Researcher: The target is a DUF2288 family protein from Methylococcales: MSTPQQNNPIELEKINQETAKIKWSELQRFFAAGQAIFIASNLDLICTAQHMAADNNVFLEEAIANNTIHPVTDEQAKEWLANDISTWTVVVKPWLLVQPITPKPD

The starting nanobody, numbered sequentially rather than by an antibody scheme, is: EVKLVESGGGLVQPGGSLRLSCAASGSRIASFKVGWYRQTPGKQRDLVADISVGGTKNYGDSVKGRFTISRDNTKNTVYLQMNSLKPEDTAVYYCYGRLFSATRYWGQGTQVTVSS

Predicted starting complex, target first:
């Protein structure tokens, strides 16, 4: 091929594809190390990951202040384990961002 | 909400020792860079010591070899062991934590006075 696809759309899709659905029970090592970071359901996980990777302090400070981003708490971790919760995850080294997948109540 | 509460300050003679504790609540300190600053009247807060999430310790030049920082993530507590205390160590000592590269949290401070 004399010319690669000019726009490298595969690299953008790779960023999207790095989001994984993983059971919380499989993430205990990250939680124990303080690396598991809760992302509230009202935030876009990929956009949040981009903000964290870019060290966007204005975004992060606002999200921390309104409690939409914080380290997974002991209470959350216990509840998620008891309910066999799955999470959407994205790695932003050294952090593992986790967004719980919670069924809606009837 | 994250709260940091210092204890262990007081009056001690030169050459003596004190151990400061900082109890955290509202979040696990395992995710934080944590440490101690001190302030004397009329001066800015100076770094005394901190310890990163990965365990790397950093000390201010005037306290190296005399002070030791440690953390116990299971007790959610940061410690500062202060040995060979000098009058110039007299200050209010503040526990602090930093989440990611962003938000900082401060304790209310505990007075350390080194005097004969």
């Amino acid at each position: 091929m004399s010319t690669p696809q000019q726009n490298n759309p595969i690299e953008l899709e790779k960023i999207n594809q790095e989001t994984a659905k993983i059971k919380w029970s499989e993430l205990q090592r990250f939680f124990a190390a303080g690396q598991a970071i809760f992302i509230a359901s009202n935030l876009d996980l990929i956009c949040t990951a981009q903000h964290m990777a870019a060290d966007n302090n204005v975004f992060l400070e606002e999200a921390i202040a309104n409690n939409t981003i914080h380290p997974v708490t002991d209470e959350q971790a216990k509840e998620w384990l008891a309910n066999d919760i799955s999470t959407w995850t994205v790695v932003v080294k050294p952090w593992l961002l986790v967004q719980p997948i919670t069924p809606k109540p009837d | 909400e994250v709260k940091l509460v210092e204890s262990g300050g007081g009056l001690v003679q030169p050459g003596g020792s004190l151990r400061l504790s900082c109890a955290a609540s509202g979040s696990r300190i395992a995710s934080f860079k944590v440490g101690w600053y001190r302030q004397t009247p009329g001066k800015q807060r100076d770094l005394v010591a901190d310890i990163s999430v990965g365990g790397t310790k950093n000390y201010g030049d005037s306290v190296k070899g005399r002070f030791t920082i440690s953390r116990d993530n299971t007790k959610n507590t940061v410690y500062l062991q202060m040995n060979s205390l000098k009058p110039e160590d007299t200050a209010v000592y503040y526990c602090y934590g930093r989440l990611f590269s962003a938000t900082r949290y401060w304790g209310q401070g505990t007075q350390v006075t080194v005097s004969s």

Modeller: All structures and binding changes here are computed predictions, not measurements.

Researcher: The first step is Ala30→Gly in the binder's CDR1, where alanine only grazes target Ala33 and Gly34. Does predicted binding rise?

Modeller: Yes, it rises, and Gly30 enters the working design. Its own contacts are just as faint, but binder Gly26 gains a backbone hydrogen bond with target Asp74, and binder Arg28 and Ser31 settle against target Gly34. Glycine's flexibility may let the loop seat better.

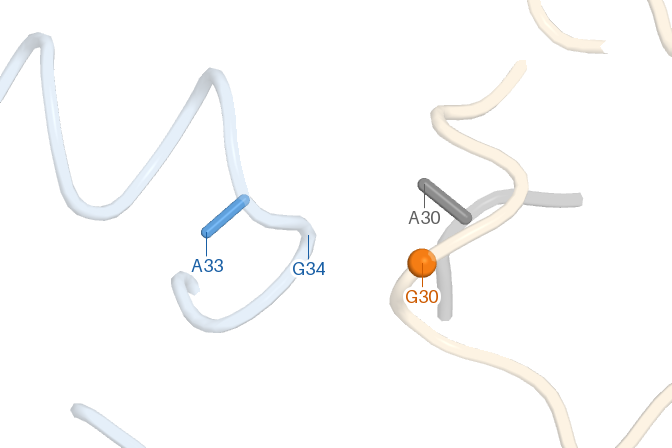
Ala30→Gly beside target Ala33 and Gly34, with the old side chain gray, the new one orange and target residues blue. Throughout, dashed lines are the polar contacts of just the one model drawn; the text goes by what most predictions agree on, which may be fewer bonds.

Researcher: Arg28 in CDR1 lies against target Phe31, Ala32 and Gly34 and forms a salt bridge with Asp74. Is Arg28→Ser better, worse or equivalent?

Modeller: A far worse binder, by prediction. Serine merely brushes target Gly34. Binder Val53 gains contact with target Pro94, but binder Gly26 loses its hydrogen bond and Ser31 some packing. Arginine's reach and charge probably anchor the loop.

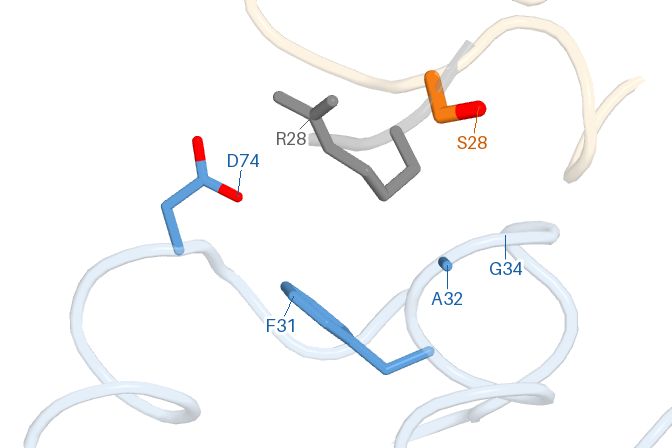
Arg28→Ser with target Phe31, Ala32, Gly34 and Asp74.

Researcher: Ser101 in CDR3 skims target Asp55 and Asn57. Does Ser101→Arg bind more tightly than the working design?

Modeller: Yes, it is predicted to, and Arg101 is kept. It forms a salt bridge with target Asp55, though the benefit could come from replacing serine with a longer polar side chain rather than from charge.

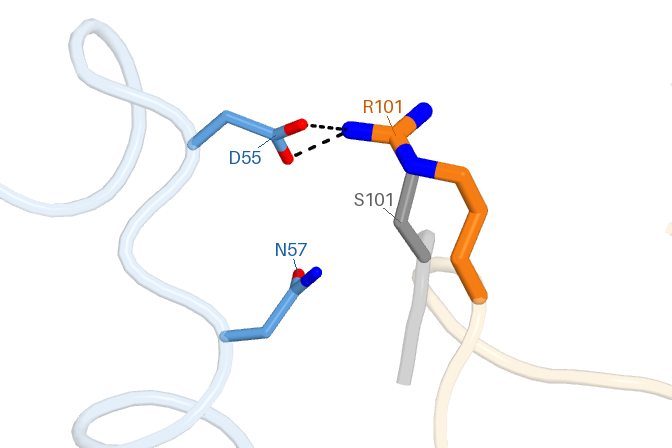
Ser101→Arg with target Asp55 and Asn57.

Researcher: Arg28→Asn replaces the arginine spanning target Phe31, Ala32, Gly34 and Asp74. Does it bind less or more avidly?

Modeller: Far less avidly, in the model. Asparagine hydrogen-bonds to the backbone of target Phe31 and Ala32 and touches Gly34, while binder Val53 meets target Pro94. That apparently cannot replace the lost salt bridge, binder Gly26's hydrogen bond and packing by binder Ser31 and Phe32.

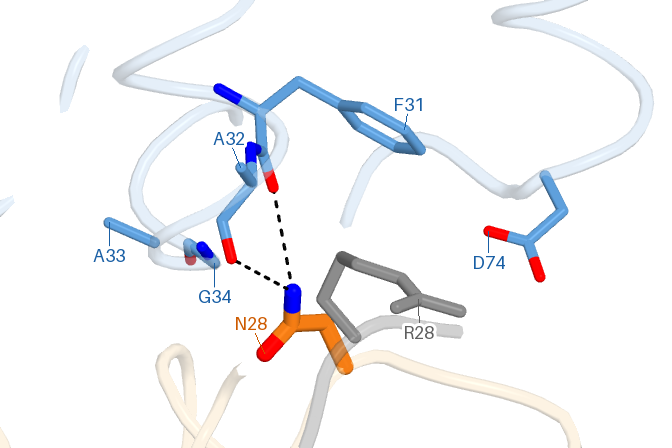
Arg28→Asn with target Phe31 through Gly34 and Asp74.

Researcher: Arg28→Asn with Gly30→Arg removes the partner of target Asp74 and puts arginine where glycine grazes target Ala33 and Gly34. Stronger, weaker or no change?

Modeller: Much weaker predicted binding. Arg30 takes over the salt bridge and touches target Gly34, and Asn28 hydrogen-bonds to target Val72's backbone. However, binder Gly26, Phe32 and Ala102 lose contacts, suggesting that the charge pair alone is not enough.

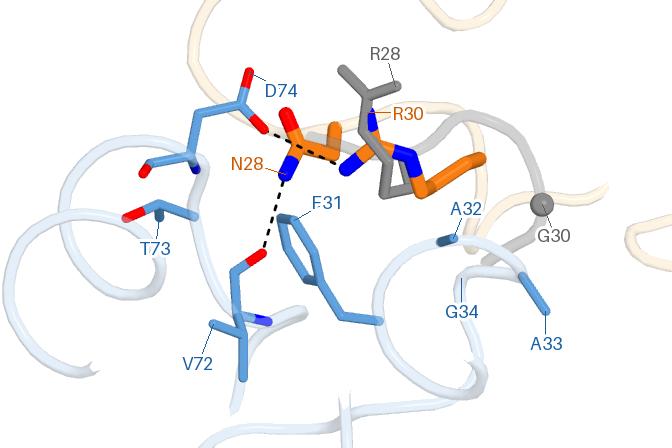
Arg28→Asn and Gly30→Arg with target Gly34, Val72 and Asp74.

Researcher: Ser27 in CDR1 hardly reaches target Thr73 and Asp74. Does binding rise after Ser27→Asn?

Modeller: No, predicted binding stays flat, so Ser27 remains. Asparagine hydrogen-bonds to the backbone of target Pro71, but binder Phe32 loses its contact with that proline. The two effects may cancel.

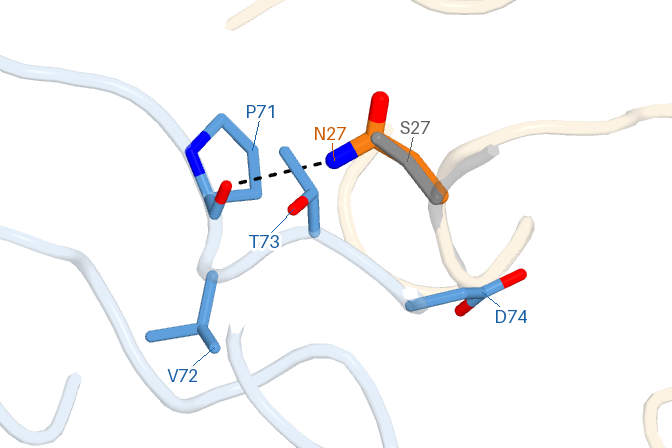
Ser27→Asn with target Pro71 through Asp74.

Researcher: Ser31 in CDR1 hydrogen-bonds to target Gly34's backbone and rests against Gly34 and Pro71. How does Ser31→Gly rate: better, worse or equivalent?

Modeller: Far worse, as computed. No reliable bound arrangement emerges, so there are no new contacts to interpret. Serine's hydroxyl probably helps fix the loop to the target's backbone.

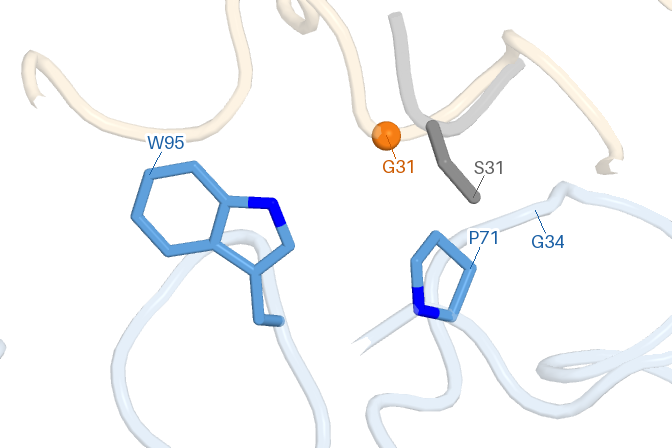
Ser31→Gly with target Gly34, Pro71 and Trp95.

Researcher: Next come Gly30→Arg and Phe32→Tyr in CDR1. The glycine skims target Ala33 and Gly34, and the phenylalanine leans on target Pro71. Is binding tighter?

Modeller: No, modelled binding is much weaker. Arg30 contacts target Phe31 and Gly34 and pairs with Asp74, but binder Arg28 loses those first two contacts and Gly26 its hydrogen bond. Tyr32 scarcely reaches target Pro71. The arginines may compete, although neither substitution is isolated.

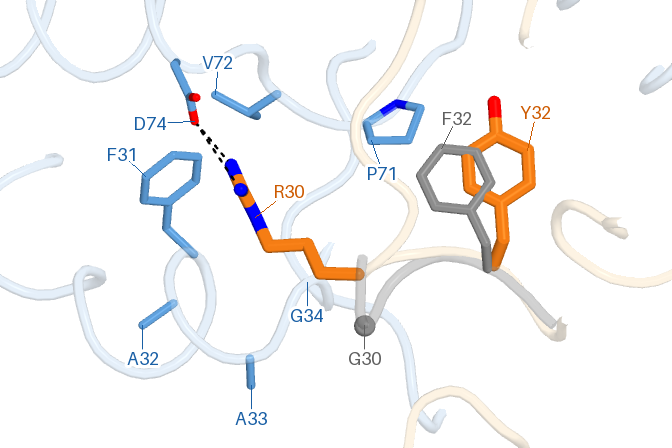
Gly30→Arg and Phe32→Tyr with target Phe31, Gly34, Pro71 and Asp74.

Researcher: Ser31→Asp changes the serine that hydrogen-bonds to target Gly34 and touches Pro71. Does this variant bind less or more avidly?

Modeller: Far less avidly, by prediction, and its placement is uncertain. With glycine also failing, the site seems to need a small, neutral hydrogen-bonding side chain.

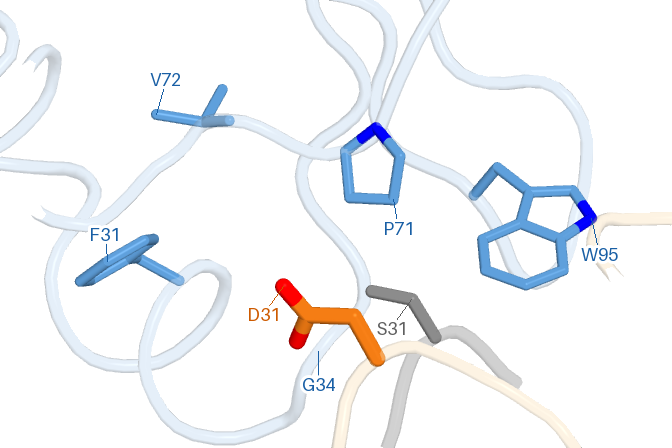
Ser31→Asp with target Phe31, Gly34, Pro71, Val72 and Trp95.

Researcher: Arg101→Gln removes the charge paired with target Asp55. Where does it belong: stronger, weaker or no change?

Modeller: No real change in predicted binding, so Arg101 stays. Glutamine only brushes target Asn57, which suggests the salt bridge contributes little.

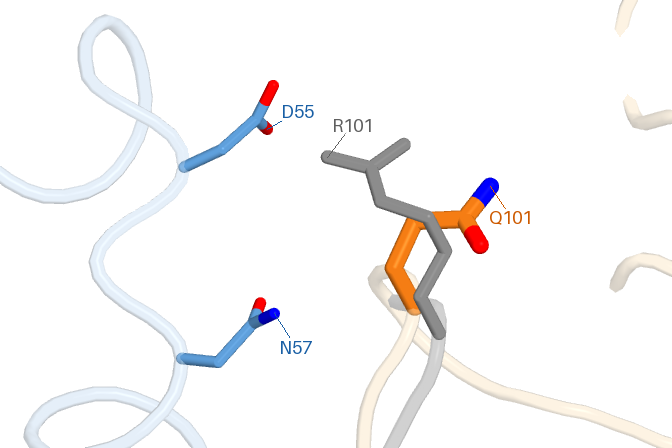
Arg101→Gln with target Asp55 and Asn57.

Researcher: Binder Arg28 contacts target Phe31, Ala32, Gly34 and Asp74, and binder Phe32 touches target Pro71. Does binding rise after Arg28→Asn with Phe32→Tyr?

Modeller: No, computed binding falls sharply. Asn28 hydrogen-bonds to target Ala32's backbone and touches Gly34, while Tyr32 only grazes target Pro71. The salt bridge goes, as do contacts from binder Gly26 and Ala102. Arg28→Asn is very costly alone, so tyrosine's share is unclear.

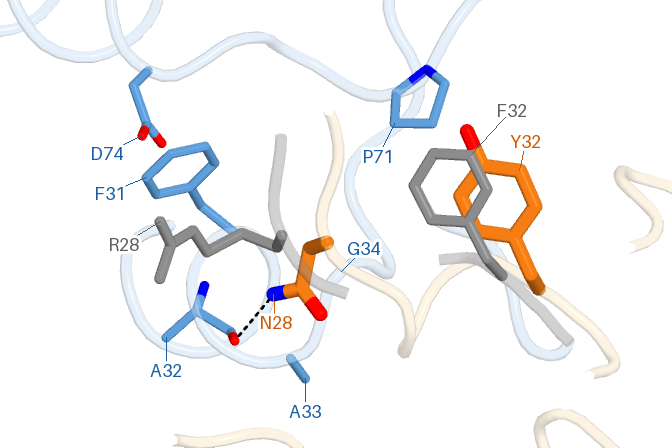
Arg28→Asn and Phe32→Tyr with target Ala32, Gly34, Pro71 and Asp74.

Researcher: Binder Gly26 shares a backbone hydrogen bond with target Asp74, and binder Gly30 skims target Ala33 and Gly34. Evaluate Gly26→Asn with Gly30→His: better, worse or equivalent?

Modeller: A far worse predicted binder. His30 lies along target Ala32 through Gly34, hydrogen-bonding to the backbone, but Asn26 makes no stable contact and binder Arg28 loses packing. Histidine may crowd the arginine, though either substitution could be responsible.

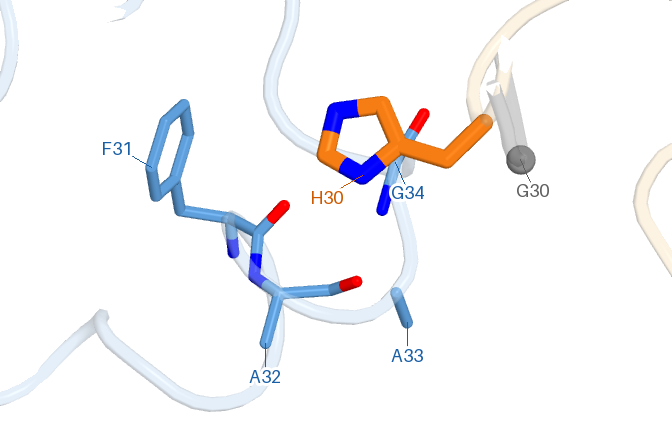
Gly30→His with target Phe31 through Gly34.

Researcher: In CDR3, Arg101 pairs with target Asp55 and Ala102 touches target Glu61. Does Arg101→Glu with Ala102→Val bind more tightly?

Modeller: Yes, predicted binding is tighter, and both join the working design. Glu101 has no lasting contact, while Val102 rests against target Asn57. Valine's extra bulk may fit this helical surface better, but neither substitution can take sole credit. The salt bridge again looks dispensable.

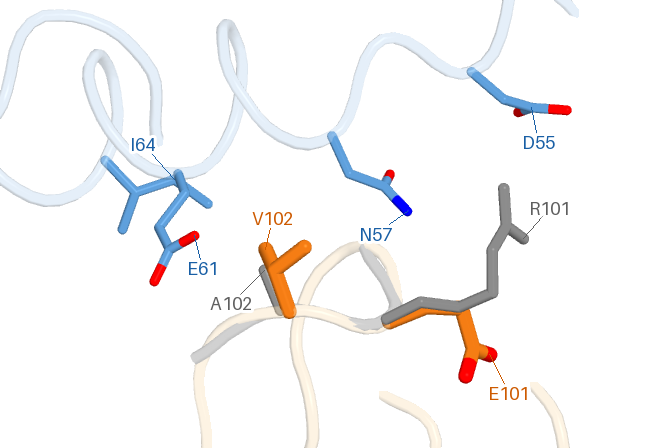
Arg101→Glu and Ala102→Val with target Asp55, Asn57, Glu61 and Ile64.

Researcher: Gly30→Trp replaces the glycine lightly touching target Ala33 and Gly34. Does it bind less or more avidly?

Modeller: Far less avidly, in the model, with no dependable docking. Tryptophan is probably too bulky for a loop lying so close to the target.

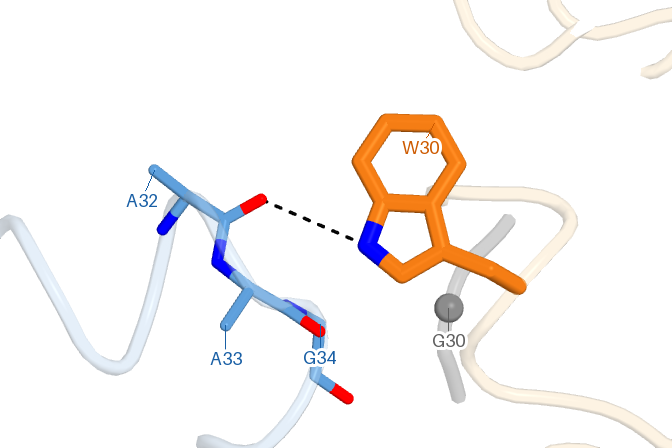
Gly30→Trp with target Ala32, Ala33 and Gly34.

Researcher: Binder Gly30 grazes target Ala33 and Gly34, and Thr103 in CDR3 sits against target Ile64. Is Gly30→Ala with Thr103→Pro stronger, weaker or unchanged?

Modeller: Weaker, by prediction. Ala30 keeps the faint contacts, but Pro103 holds none steadily. Binder Val102 shifts from target Asn57 to Glu61 and Ile64, binder Arg104 also meets that isoleucine, and binder Phe100 loses target Ile69. Proline may reshape CDR3, though undoing the first step could explain the decline.

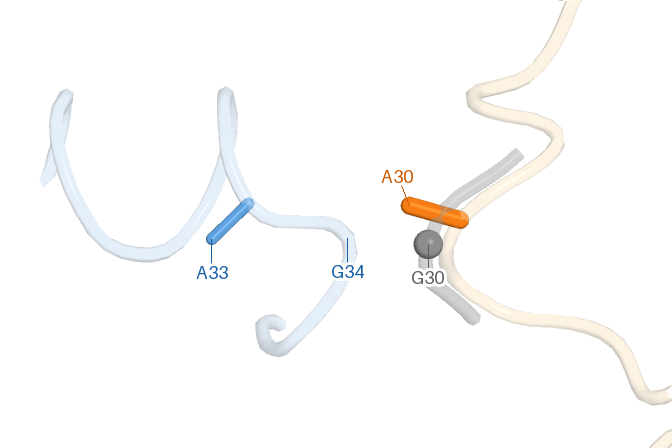
Gly30→Ala with target Ala33 and Gly34.

Researcher: Binder Val102 touches target Asn57. Does binding rise after Val102→Ile?

Modeller: No, modelled binding stays level, and Val102 remains. Isoleucine reaches target Asn57, Leu60 and Glu61, but binder Phe100 loses that leucine. Packing seems to be redistributed without net gain.

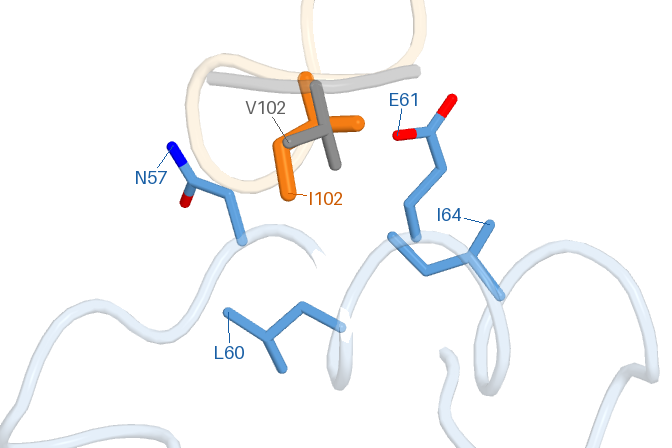
Val102→Ile with target Asn57, Leu60, Glu61 and Ile64.

Researcher: Binder Gly26 hydrogen-bonds to target Asp74, backbone to backbone. Is Gly26→Phe better, worse or equivalent?

Modeller: Equivalent in predicted binding, so Gly26 stays. Phenylalanine keeps the same bond, presumably because it involves no side chain, and its ring adds no contact.

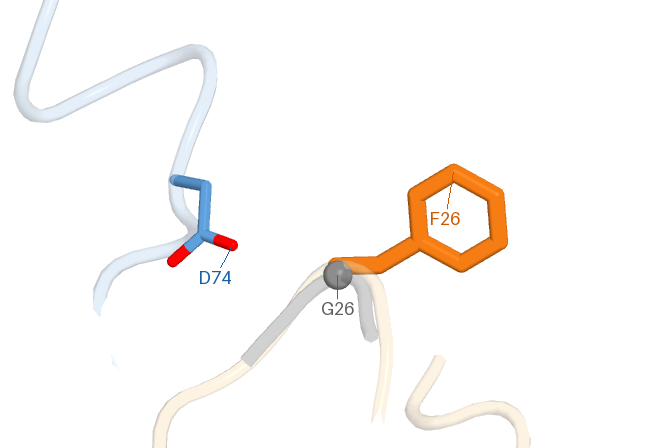
Gly26→Phe with target Asp74.

Researcher: Binder Ser27 brushes target Thr73 and Asp74, and binder Gly30 skims target Ala33 and Gly34. Does Ser27→Leu with Gly30→Ser bind more tightly?

Modeller: No, predicted binding is much weaker. The complex is too uncertain for contacts to explain why. Losing glycine is a plausible cause, but leucine may contribute.

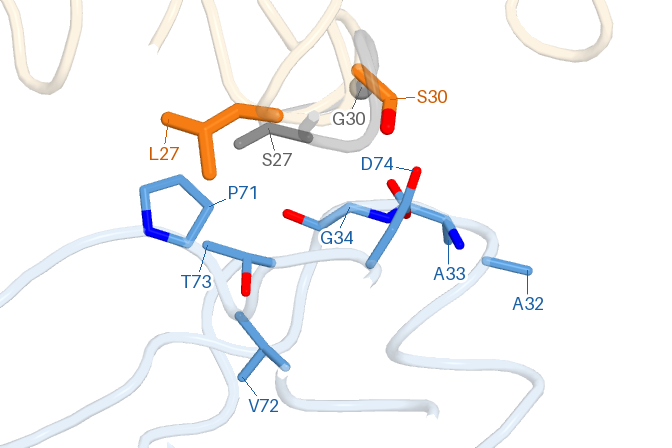
Ser27→Leu and Gly30→Ser with target Ala33, Gly34, Thr73 and Asp74.

Researcher: Which design is best overall?

Modeller: The one carrying Ala30→Gly, Ser101→Glu and Ala102→Val, which has a confidently modelled interface and is predicted to bind far better than the start: EVKLVESGGGLVQPGGSLRLSCAASGSRIGSFKVGWYRQTPGKQRDLVADISVGGTKNYGDSVKGRFTISRDNTKNTVYLQMNSLKPEDTAVYYCYGRLFEVTRYWGQGTQVTVSS

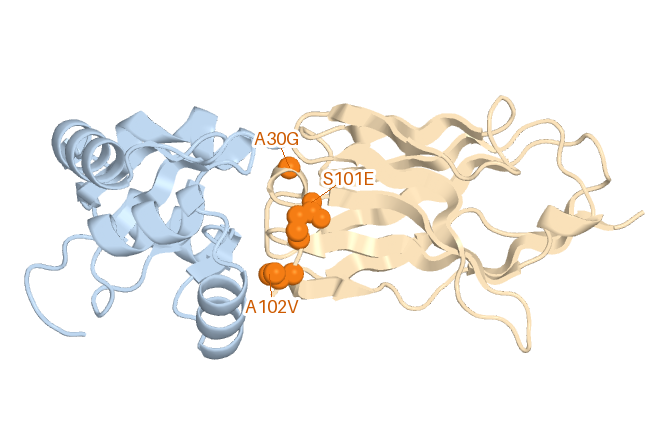
The final complex, with the target pale blue, the binder pale orange and side chains that differ from the start as orange spheres.

Researcher: What does this target want from a binder?

Modeller: In CDR1, the predictions favor a long, positive Arg28 reaching target Asp74, a small Ser31 hydrogen-bonding to target Gly34, and a flexible glycine at 30. Binder position 26 bonds through its backbone and tolerates phenylalanine, while binder Phe32 rests on target Pro71.

In CDR3, Phe100 covers a hydrophobic patch of target Ile37, Met52, Leu60, Ile64, Ile69 and Trp95. Binder Leu99 and Thr103 also meet target Ile64, and Val53 in CDR2 meets target Trp95. None is varied alone, so their value is inferred from contacts. Valine or isoleucine suits binder position 102, and 101 needs no positive charge.

The predictions argue against shortening binder Arg28, replacing Ser31 or enlarging Gly30, and more tentatively against proline at 103. They favor keeping CDR1 seated as a whole over adding hydrogen bonds or salt bridges that cost neighboring residues their contacts.